Nanobody variants against a bAvd-like domain-containing protein

This site on a bAvd-like domain-containing protein asks a binder to handle several kinds of chemistry at once. Its helices display aliphatic side chains and tryptophans, but acidic residues lie among them, and covering a charge is costly unless a polar partner replaces the lost water. Beside the helices runs a loop with an arginine and backbone groups of its own to accommodate.

Target sequence: MTMSPEGAPRQRGLVLLNKAEKLIIDLAPTIDKVPKHQRYRYAARLEDALWDLVARIIEAVASGQKSKIYRIEEQLRFIHSLLRHGAERKLVRPARVGEAAQQLREIGAMIGAWRKRLQ

Starting binder, a nanobody (VHH) of 119 residues: DVQLVESGGGLVQAGGSLRLSCAASGFTFDVYSMYWGRQAPGKGREWVSGILGEMGMKAYAKSVKGRFTISRDNAKNTLYLQMNNLKPEDTALYYCARPVYGPGLELYWGQGTQVTVSS

Co-folded model of the target and the binder:
């Protein structure tokens, strides 16, 4: 648990960006190990998709618009599809896909709760 | 007490360069991920670039990749954005941002620094 200068102890609802950042950090070794011939076609695409998730979260927070939240949900599904594709192509270990899928579900639950709070 | 103060903006011709700075205070700078966002007239705020905590992983929006470089100097509590080969579509108010710990989906934003790129 990280204490900030704002003084509040970390609550069970972590900042959504921190969870997306952790997903990127956790997948970085896997991305770095993708074979050279798949780096442009797969590894770069996965990395870009992960950072697009961060971008969509920031843009949704900045706007407060429900439509921007739907774009995050779309990106989560896309990342999951890329991970399954990587496992099928033996570019990502199945255990790693399972771990990342759990992280994606956690982010999705937070996004769903946020969306329901917006009228 | 958290403060983020951007500087270094200005008027520049297309193809030119600028270096933005974000002076940070009131928190332990080196452990936080930091982001640049921008807002063009009549548009929503968009993510431009990010740099993760002490690990230093960097990422960029597709529209600026290869032209912009994010960096940080933890000794000076300063975040930077080097912008090269500027285009008129880069014209925007540029903000740095830091995640907030606690409930909710929040960022601390600076006041912004204006970048205007003329053709």

All structures and outcomes here are computed from models of the interface, not measured. Numbering is sequential along each chain and follows no antibody scheme.

In the starting model, all three of the binder's CDR loops meet the target, as do its framework residues R45, W47 and W109. Each trial makes one swap in the incumbent, the best design so far, and is judged against it.

1. Y101W enlarges a CDR3 tyrosine that only grazes target S4, V15 and N18. Introducing it into the binder sharply lowers predicted affinity, and the starting design remains the incumbent. The variant cannot be placed reliably on the target. The indole may be hard to accommodate, although the tyrosine's faint contacts do not explain so large a loss.

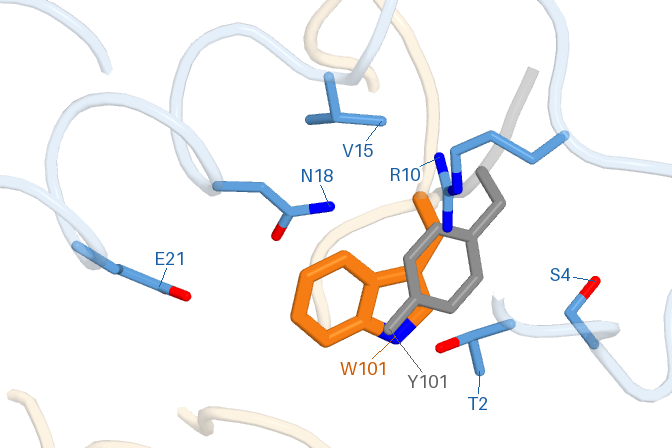
Y101W laid onto the incumbent's pose near target S4, V15 and N18, with the old side chain gray, the new one orange and target residues blue. Each close-up shows one of several predicted models, with close polar atoms joined by dashes; the text counts only contacts that most of the models share.

2. L105M changes a CDR3 leucine that rests against target L16, V61 and W114. The modelled interaction is essentially unaffected, and the swap is not kept. Methionine reaches the same residues, which suggests that this patch accepts more than one nonpolar shape.

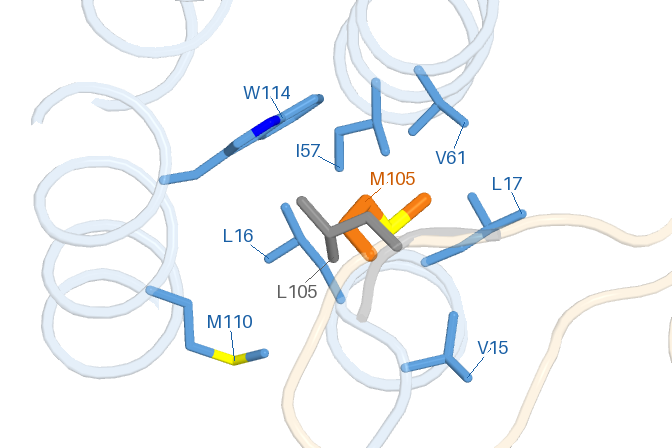
L105M beside target L16, V61 and W114.

3. Y35F removes the hydroxyl from a CDR1 tyrosine that lies against target L17, V54 and I58 and hydrogen-bonds to target E21. Predicted recognition of the target is far poorer than in the incumbent, so tyrosine stays. No dependable binding geometry emerges. Phenylalanine keeps the ring but cannot donate a hydrogen bond, so the likely cost is a covered carboxylate deprived of a partner.

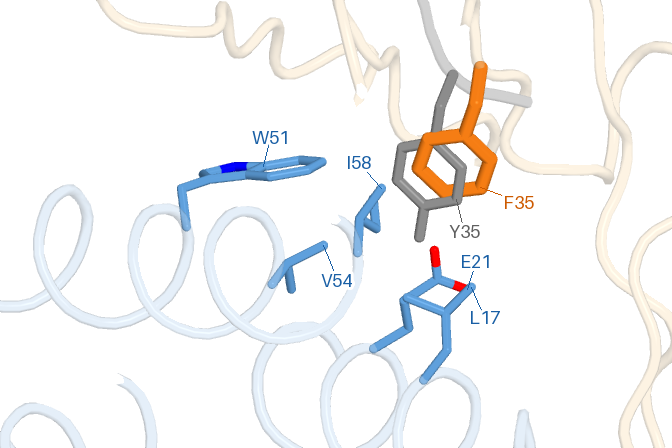
Y35F with target L17, E21, V54 and I58.

4. Y101Q puts an amide in place of the CDR3 ring that brushes target S4, V15 and N18. The variant's expected affinity is roughly maintained, and the incumbent stands. Glutamine makes only light contact with target L14. The aromatic ring apparently contributes little in this design.

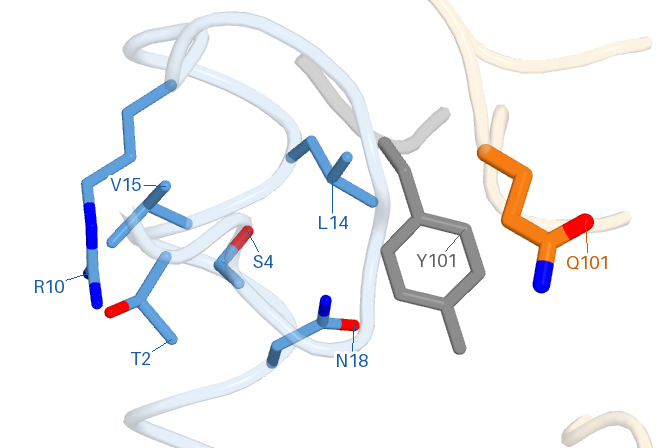
Y101Q near target S4, L14, V15 and N18.

5. S33K replaces a CDR1 serine that hydrogen-bonds to target E21. The computed verdict is that binding worsens, and serine is retained. The model gives no trustworthy arrangement of the complex. Lysine could in principle pair with glutamate, but it is probably too long for a gap that serine already spans.

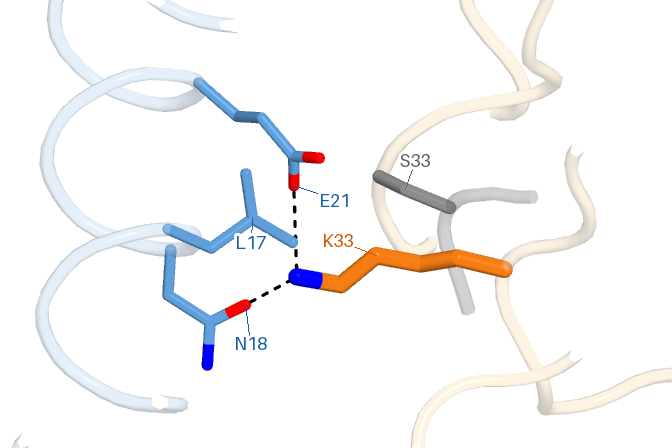
S33K with target L17, N18 and E21.

6. G26I adds a branched side chain at a CDR1 glycine that scarcely reaches target P5. The variant is predicted to underperform the incumbent and is dropped. Its placement is uncertain. With so little contact at stake, the cause may lie in the loop itself, since glycine allows backbone angles that isoleucine disfavors.

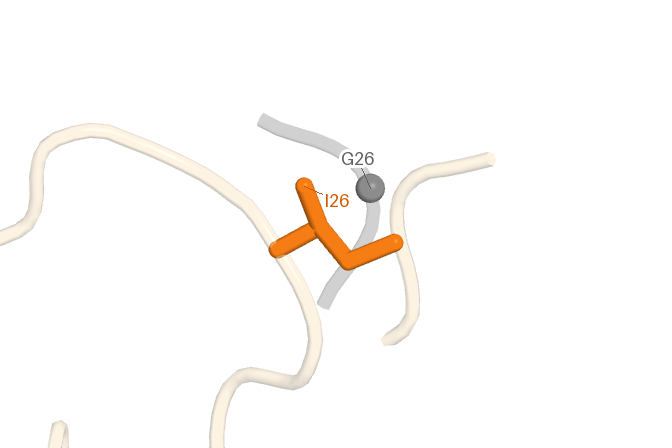
G26I, with no target residue close enough to be drawn.

7. R98N changes the CDR3 arginine that forms a salt bridge with target E6. Introducing it lowers predicted affinity, so arginine stays. The variant has no well-defined position on the target. Asparagine is shorter and neutral, making loss of the charge pair a plausible cause.

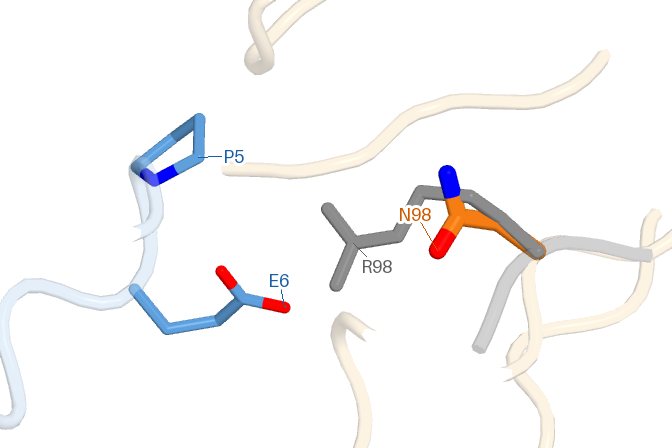
R98N laid onto the incumbent's pose beside target P5 and E6.

8. F27M exchanges a CDR1 phenylalanine that sits against target P5. The modelled interaction suffers, and the swap is discarded. No reliable complex is obtained. Aromatic rings stack well on proline, and a flexible methionine may reproduce neither that contact nor the ring's support of CDR1.

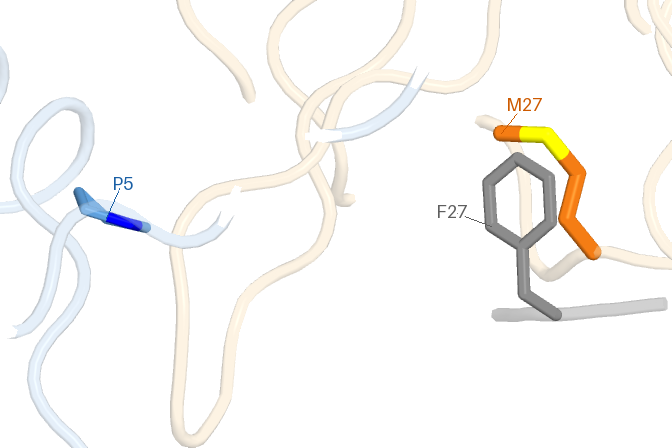
F27M next to target P5.

9. G104K places a long, positive side chain at a CDR3 glycine in slight contact with target V15. Predicted recognition improves over the incumbent, and G104K is carried forward. The binder shifts on the target, yet the lysine holds no consistent contact with it. Direct contacts do not explain the gain; a change in the preferred shape of CDR3 is one possibility.

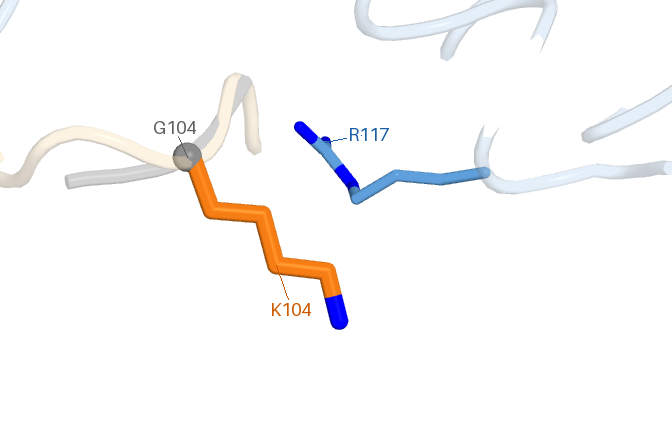
G104K with target R117.

10. T28M alters a CDR1 threonine that has no lasting contact with the target. Expected affinity decreases steeply, leaving the G104K design as the incumbent. The variant cannot be docked with confidence. No lost contact accounts for this, though threonine may help set the conformation of the loop.

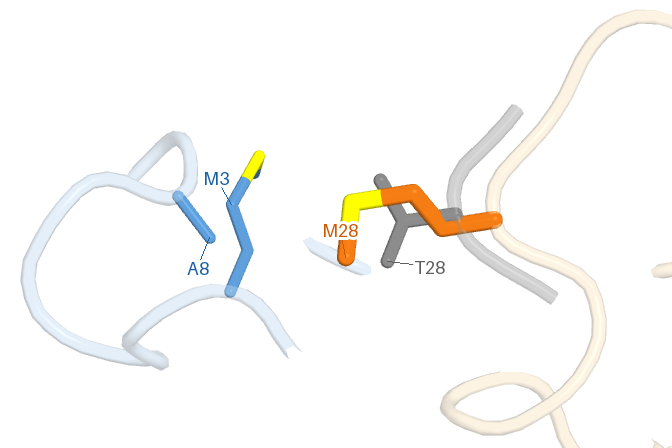
T28M near target M3 and A8.

11. P99V replaces a CDR3 proline nestled against target L14 and L17. The verdict from the models is weaker binding, and proline is kept. Valine only skims those residues, and the binder moves. Binder L52 and L105 gain contacts with target I24 and V15, respectively, while binder Y35, R45 and M55 lose theirs with target L17, A62 and I25. Proline probably supplies both local fit and a backbone constraint felt across the interface.

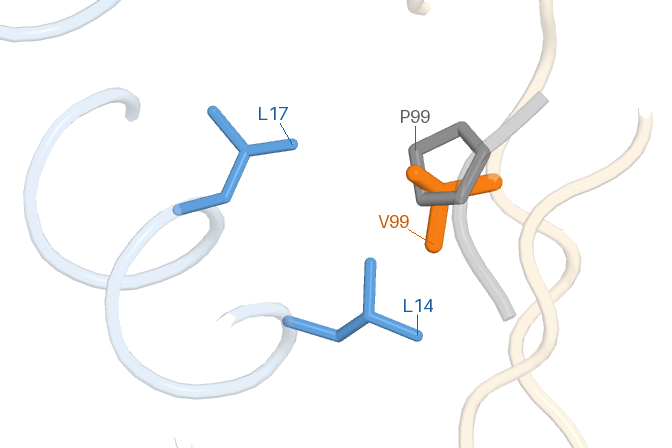
P99V beside target L14 and L17.

12. L52Y puts an aromatic ring at a CDR2 leucine that fits against target E21, I25 and W51. In the prediction it falls far behind the incumbent and is set aside. No credible bound arrangement results. Tyrosine is longer and flatter than leucine and probably crowds this part of the helical surface.

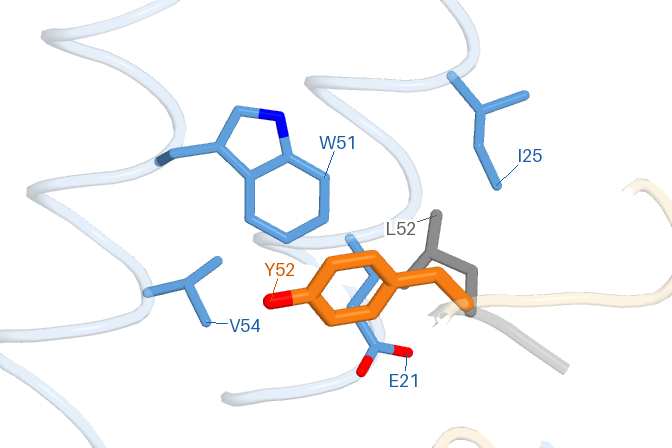
L52Y laid onto the incumbent's pose among target E21, I25 and W51.

13. S33D brings a carboxylate to the CDR1 position where serine hydrogen-bonds to target E21. Introducing it greatly lowers computed affinity, and serine again stays. The binder's position is left unresolved, and repulsion between the two acids is a likely cause. Taken with S33K, this points to a preference for a small, neutral hydrogen-bond donor.

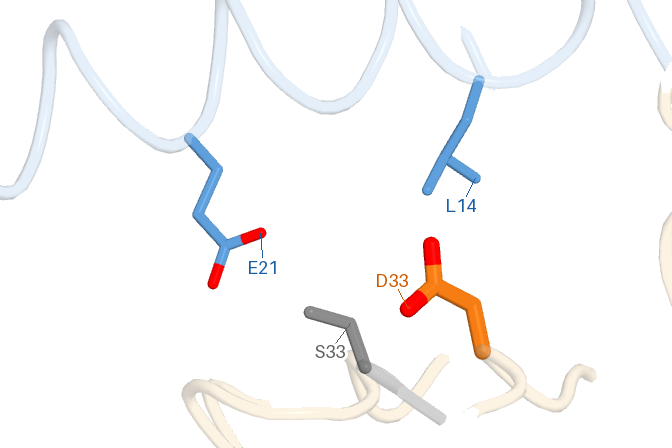
S33D with target L14 and E21.

14. L105P substitutes proline for the CDR3 leucine touching target L16, V61 and W114. The modelled interaction benefits, and the incumbent becomes G104K+L105P. Proline keeps target L16 and W114 but gives up V61. Elsewhere, binder Y32 gains a hydrogen bond to the backbone of target E6, and binder M55 loses contact with target I25. Since flexible methionine makes little difference here, the gain may come from stiffening the loop while keeping it nonpolar.

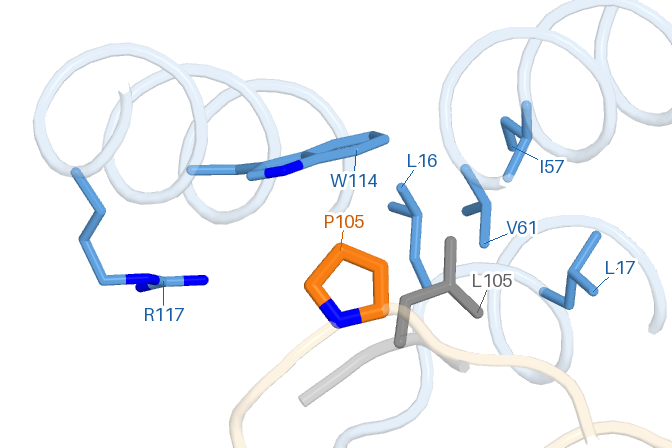
L105P with target L16, V61 and W114.

15. L107Y enlarges a CDR3 leucine lying on target I58 and V61. Predicted recognition is much poorer than in the incumbent, so leucine remains. The model settles on no convincing orientation. This aliphatic patch may lack both room for the ring and a partner for its hydroxyl.

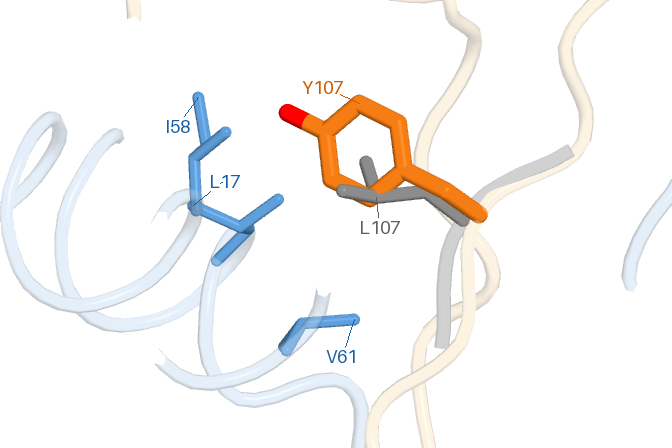
L107Y laid onto the incumbent's pose near target L17, I58 and V61.

16. Y101D replaces the CDR3 tyrosine, which in the present incumbent contacts target Q11, V15 and N18 and hydrogen-bonds to N18. Expected affinity increases greatly, making Y101D+G104K+L105P the incumbent. Aspartate lies against target R12 and hydrogen-bonds to the backbone of target G13. As the binder repositions, its Y32, M55 and P99 gain contacts with target R12, I25 and G13, respectively. Binder Y32 gives up its bond to the target E6 backbone, and binder Y35 leaves target V54. A short, negative acceptor seems to suit a loop offering backbone NH groups and a nearby arginine. Tryptophan and glutamine carry no charge, but their trials use an earlier incumbent, so the comparison does not isolate charge as the cause.

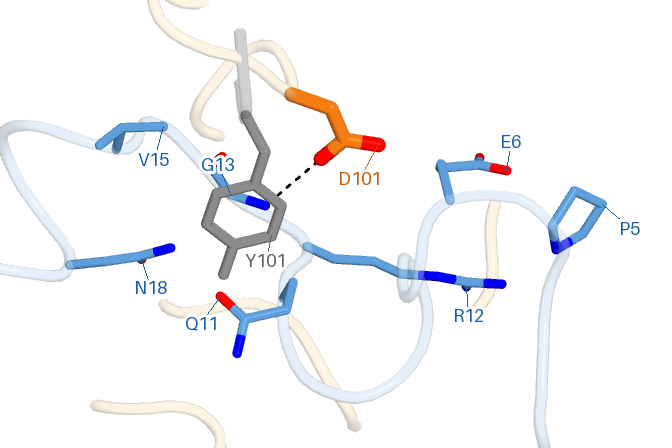
Y101D with target Q11, R12, G13, V15 and N18.

17. Y32E puts an acid at the CDR1 tyrosine now resting on target R12 and G13. The computed verdict is much worse binding, and tyrosine is retained. Glutamate hydrogen-bonds to the target G13 backbone, but the binder shifts. Binder D101 loses its own bond to G13, binder G102 loses a backbone hydrogen bond with target V15, and binder L52 parts from target I25. The ring's broad surface probably matters, and a second acid may compete with D101.

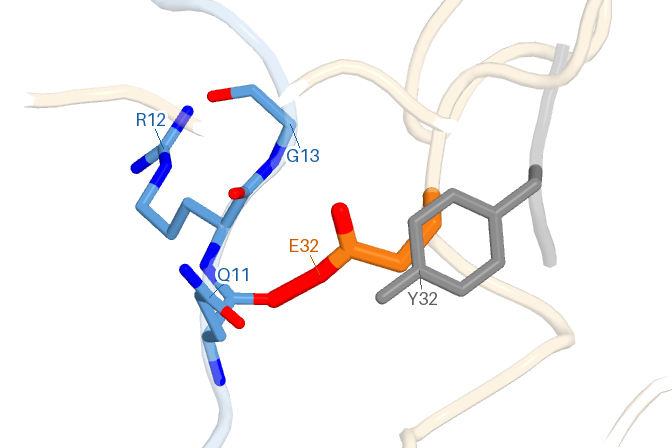
Y32E beside target Q11, R12 and G13.

18. A59W adds bulk at a CDR2 alanine that touches target W51. The variant is predicted to underperform the incumbent and is not adopted. Tryptophan still meets W51, but the salt bridge between binder K65 and target D48 disappears. The large ring appears to disturb a neighboring charge pair without enough gain in packing to compensate.

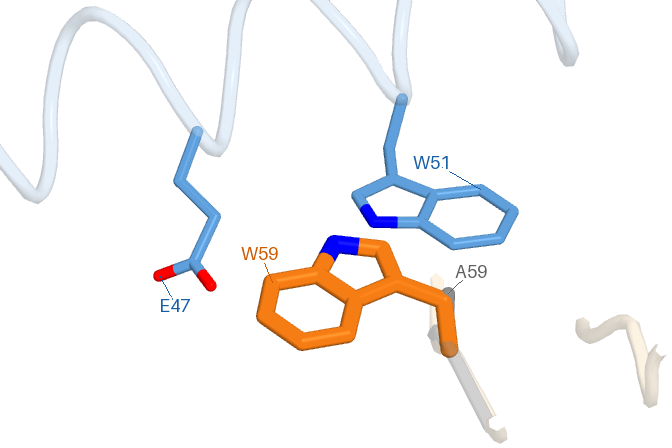
A59W near target E47 and W51.

19. L52P shortens the CDR2 leucine that contacts target E21, I25 and W51. Introducing it lowers predicted affinity, and the incumbent is unchanged. Proline makes no persistent contact with the target, presumably because it lacks the reach. Together with L52Y, this suggests a space suited to a medium-sized aliphatic side chain.

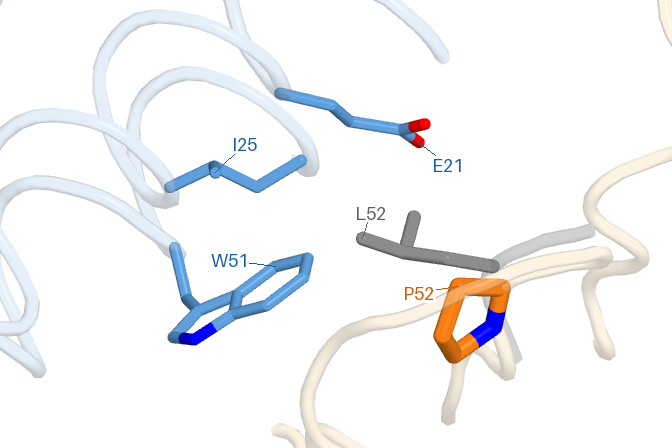
L52P with target E21, I25 and W51.

The best design overall is Y101D+G104K+L105P. It ranks far above the starting binder in predicted binding, and its interface is modelled with confidence.

Final sequence: DVQLVESGGGLVQAGGSLRLSCAASGFTFDVYSMYWGRQAPGKGREWVSGILGEMGMKAYAKSVKGRFTISRDNAKNTLYLQMNNLKPEDTALYYCARPVDGPKPELYWGQGTQVTVSS

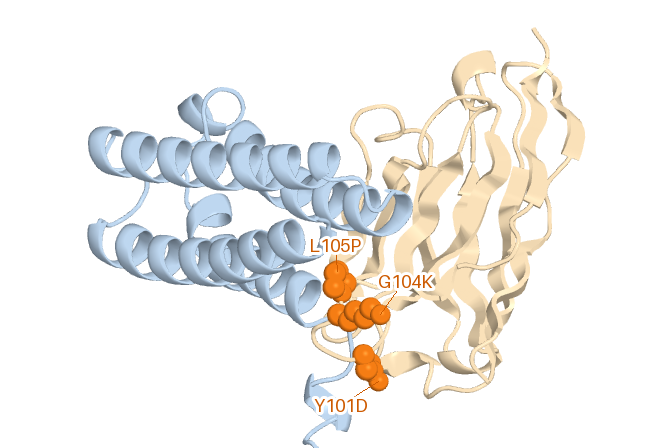
The whole final complex, with the target pale blue, the binder pale orange and the side chains changed by Y101D+G104K+L105P as orange spheres.

On the target's helices, the predictions favor closely fitted nonpolar side chains. Binder L52 covers target I25 and W51, binder L107 covers target I58 and V61, and a small alanine suffices at binder position 59. Framework W47 and W109 also lie on target I58, though no trial varies them. Within this surface, target E21 is best served by neutral hydroxyl donors, the binder's S33 and Y35. Binder K65 adds a salt bridge with target D48.

At the target's loop, the models favor a short acid at binder position 101 and an aromatic ring at 32, both against target R12, while binder G102 pairs backbone to backbone with target G13 and V15. Within CDR3 they prefer proline at 99, against target L14 and L17, and at 105, against target W114. Lysine is favored over glycine at binder position 104, perhaps indirectly.

The predictions argue against large aromatics at binder positions 52, 59 and 107, tryptophan at 101, proline at 52, either charge at 33, an acid at 32 and loss of the hydroxyl at 35. They also favor keeping binder G26, F27, T28 and R98 over the replacements tried, so even a residue with little target contact should not be assumed free to change.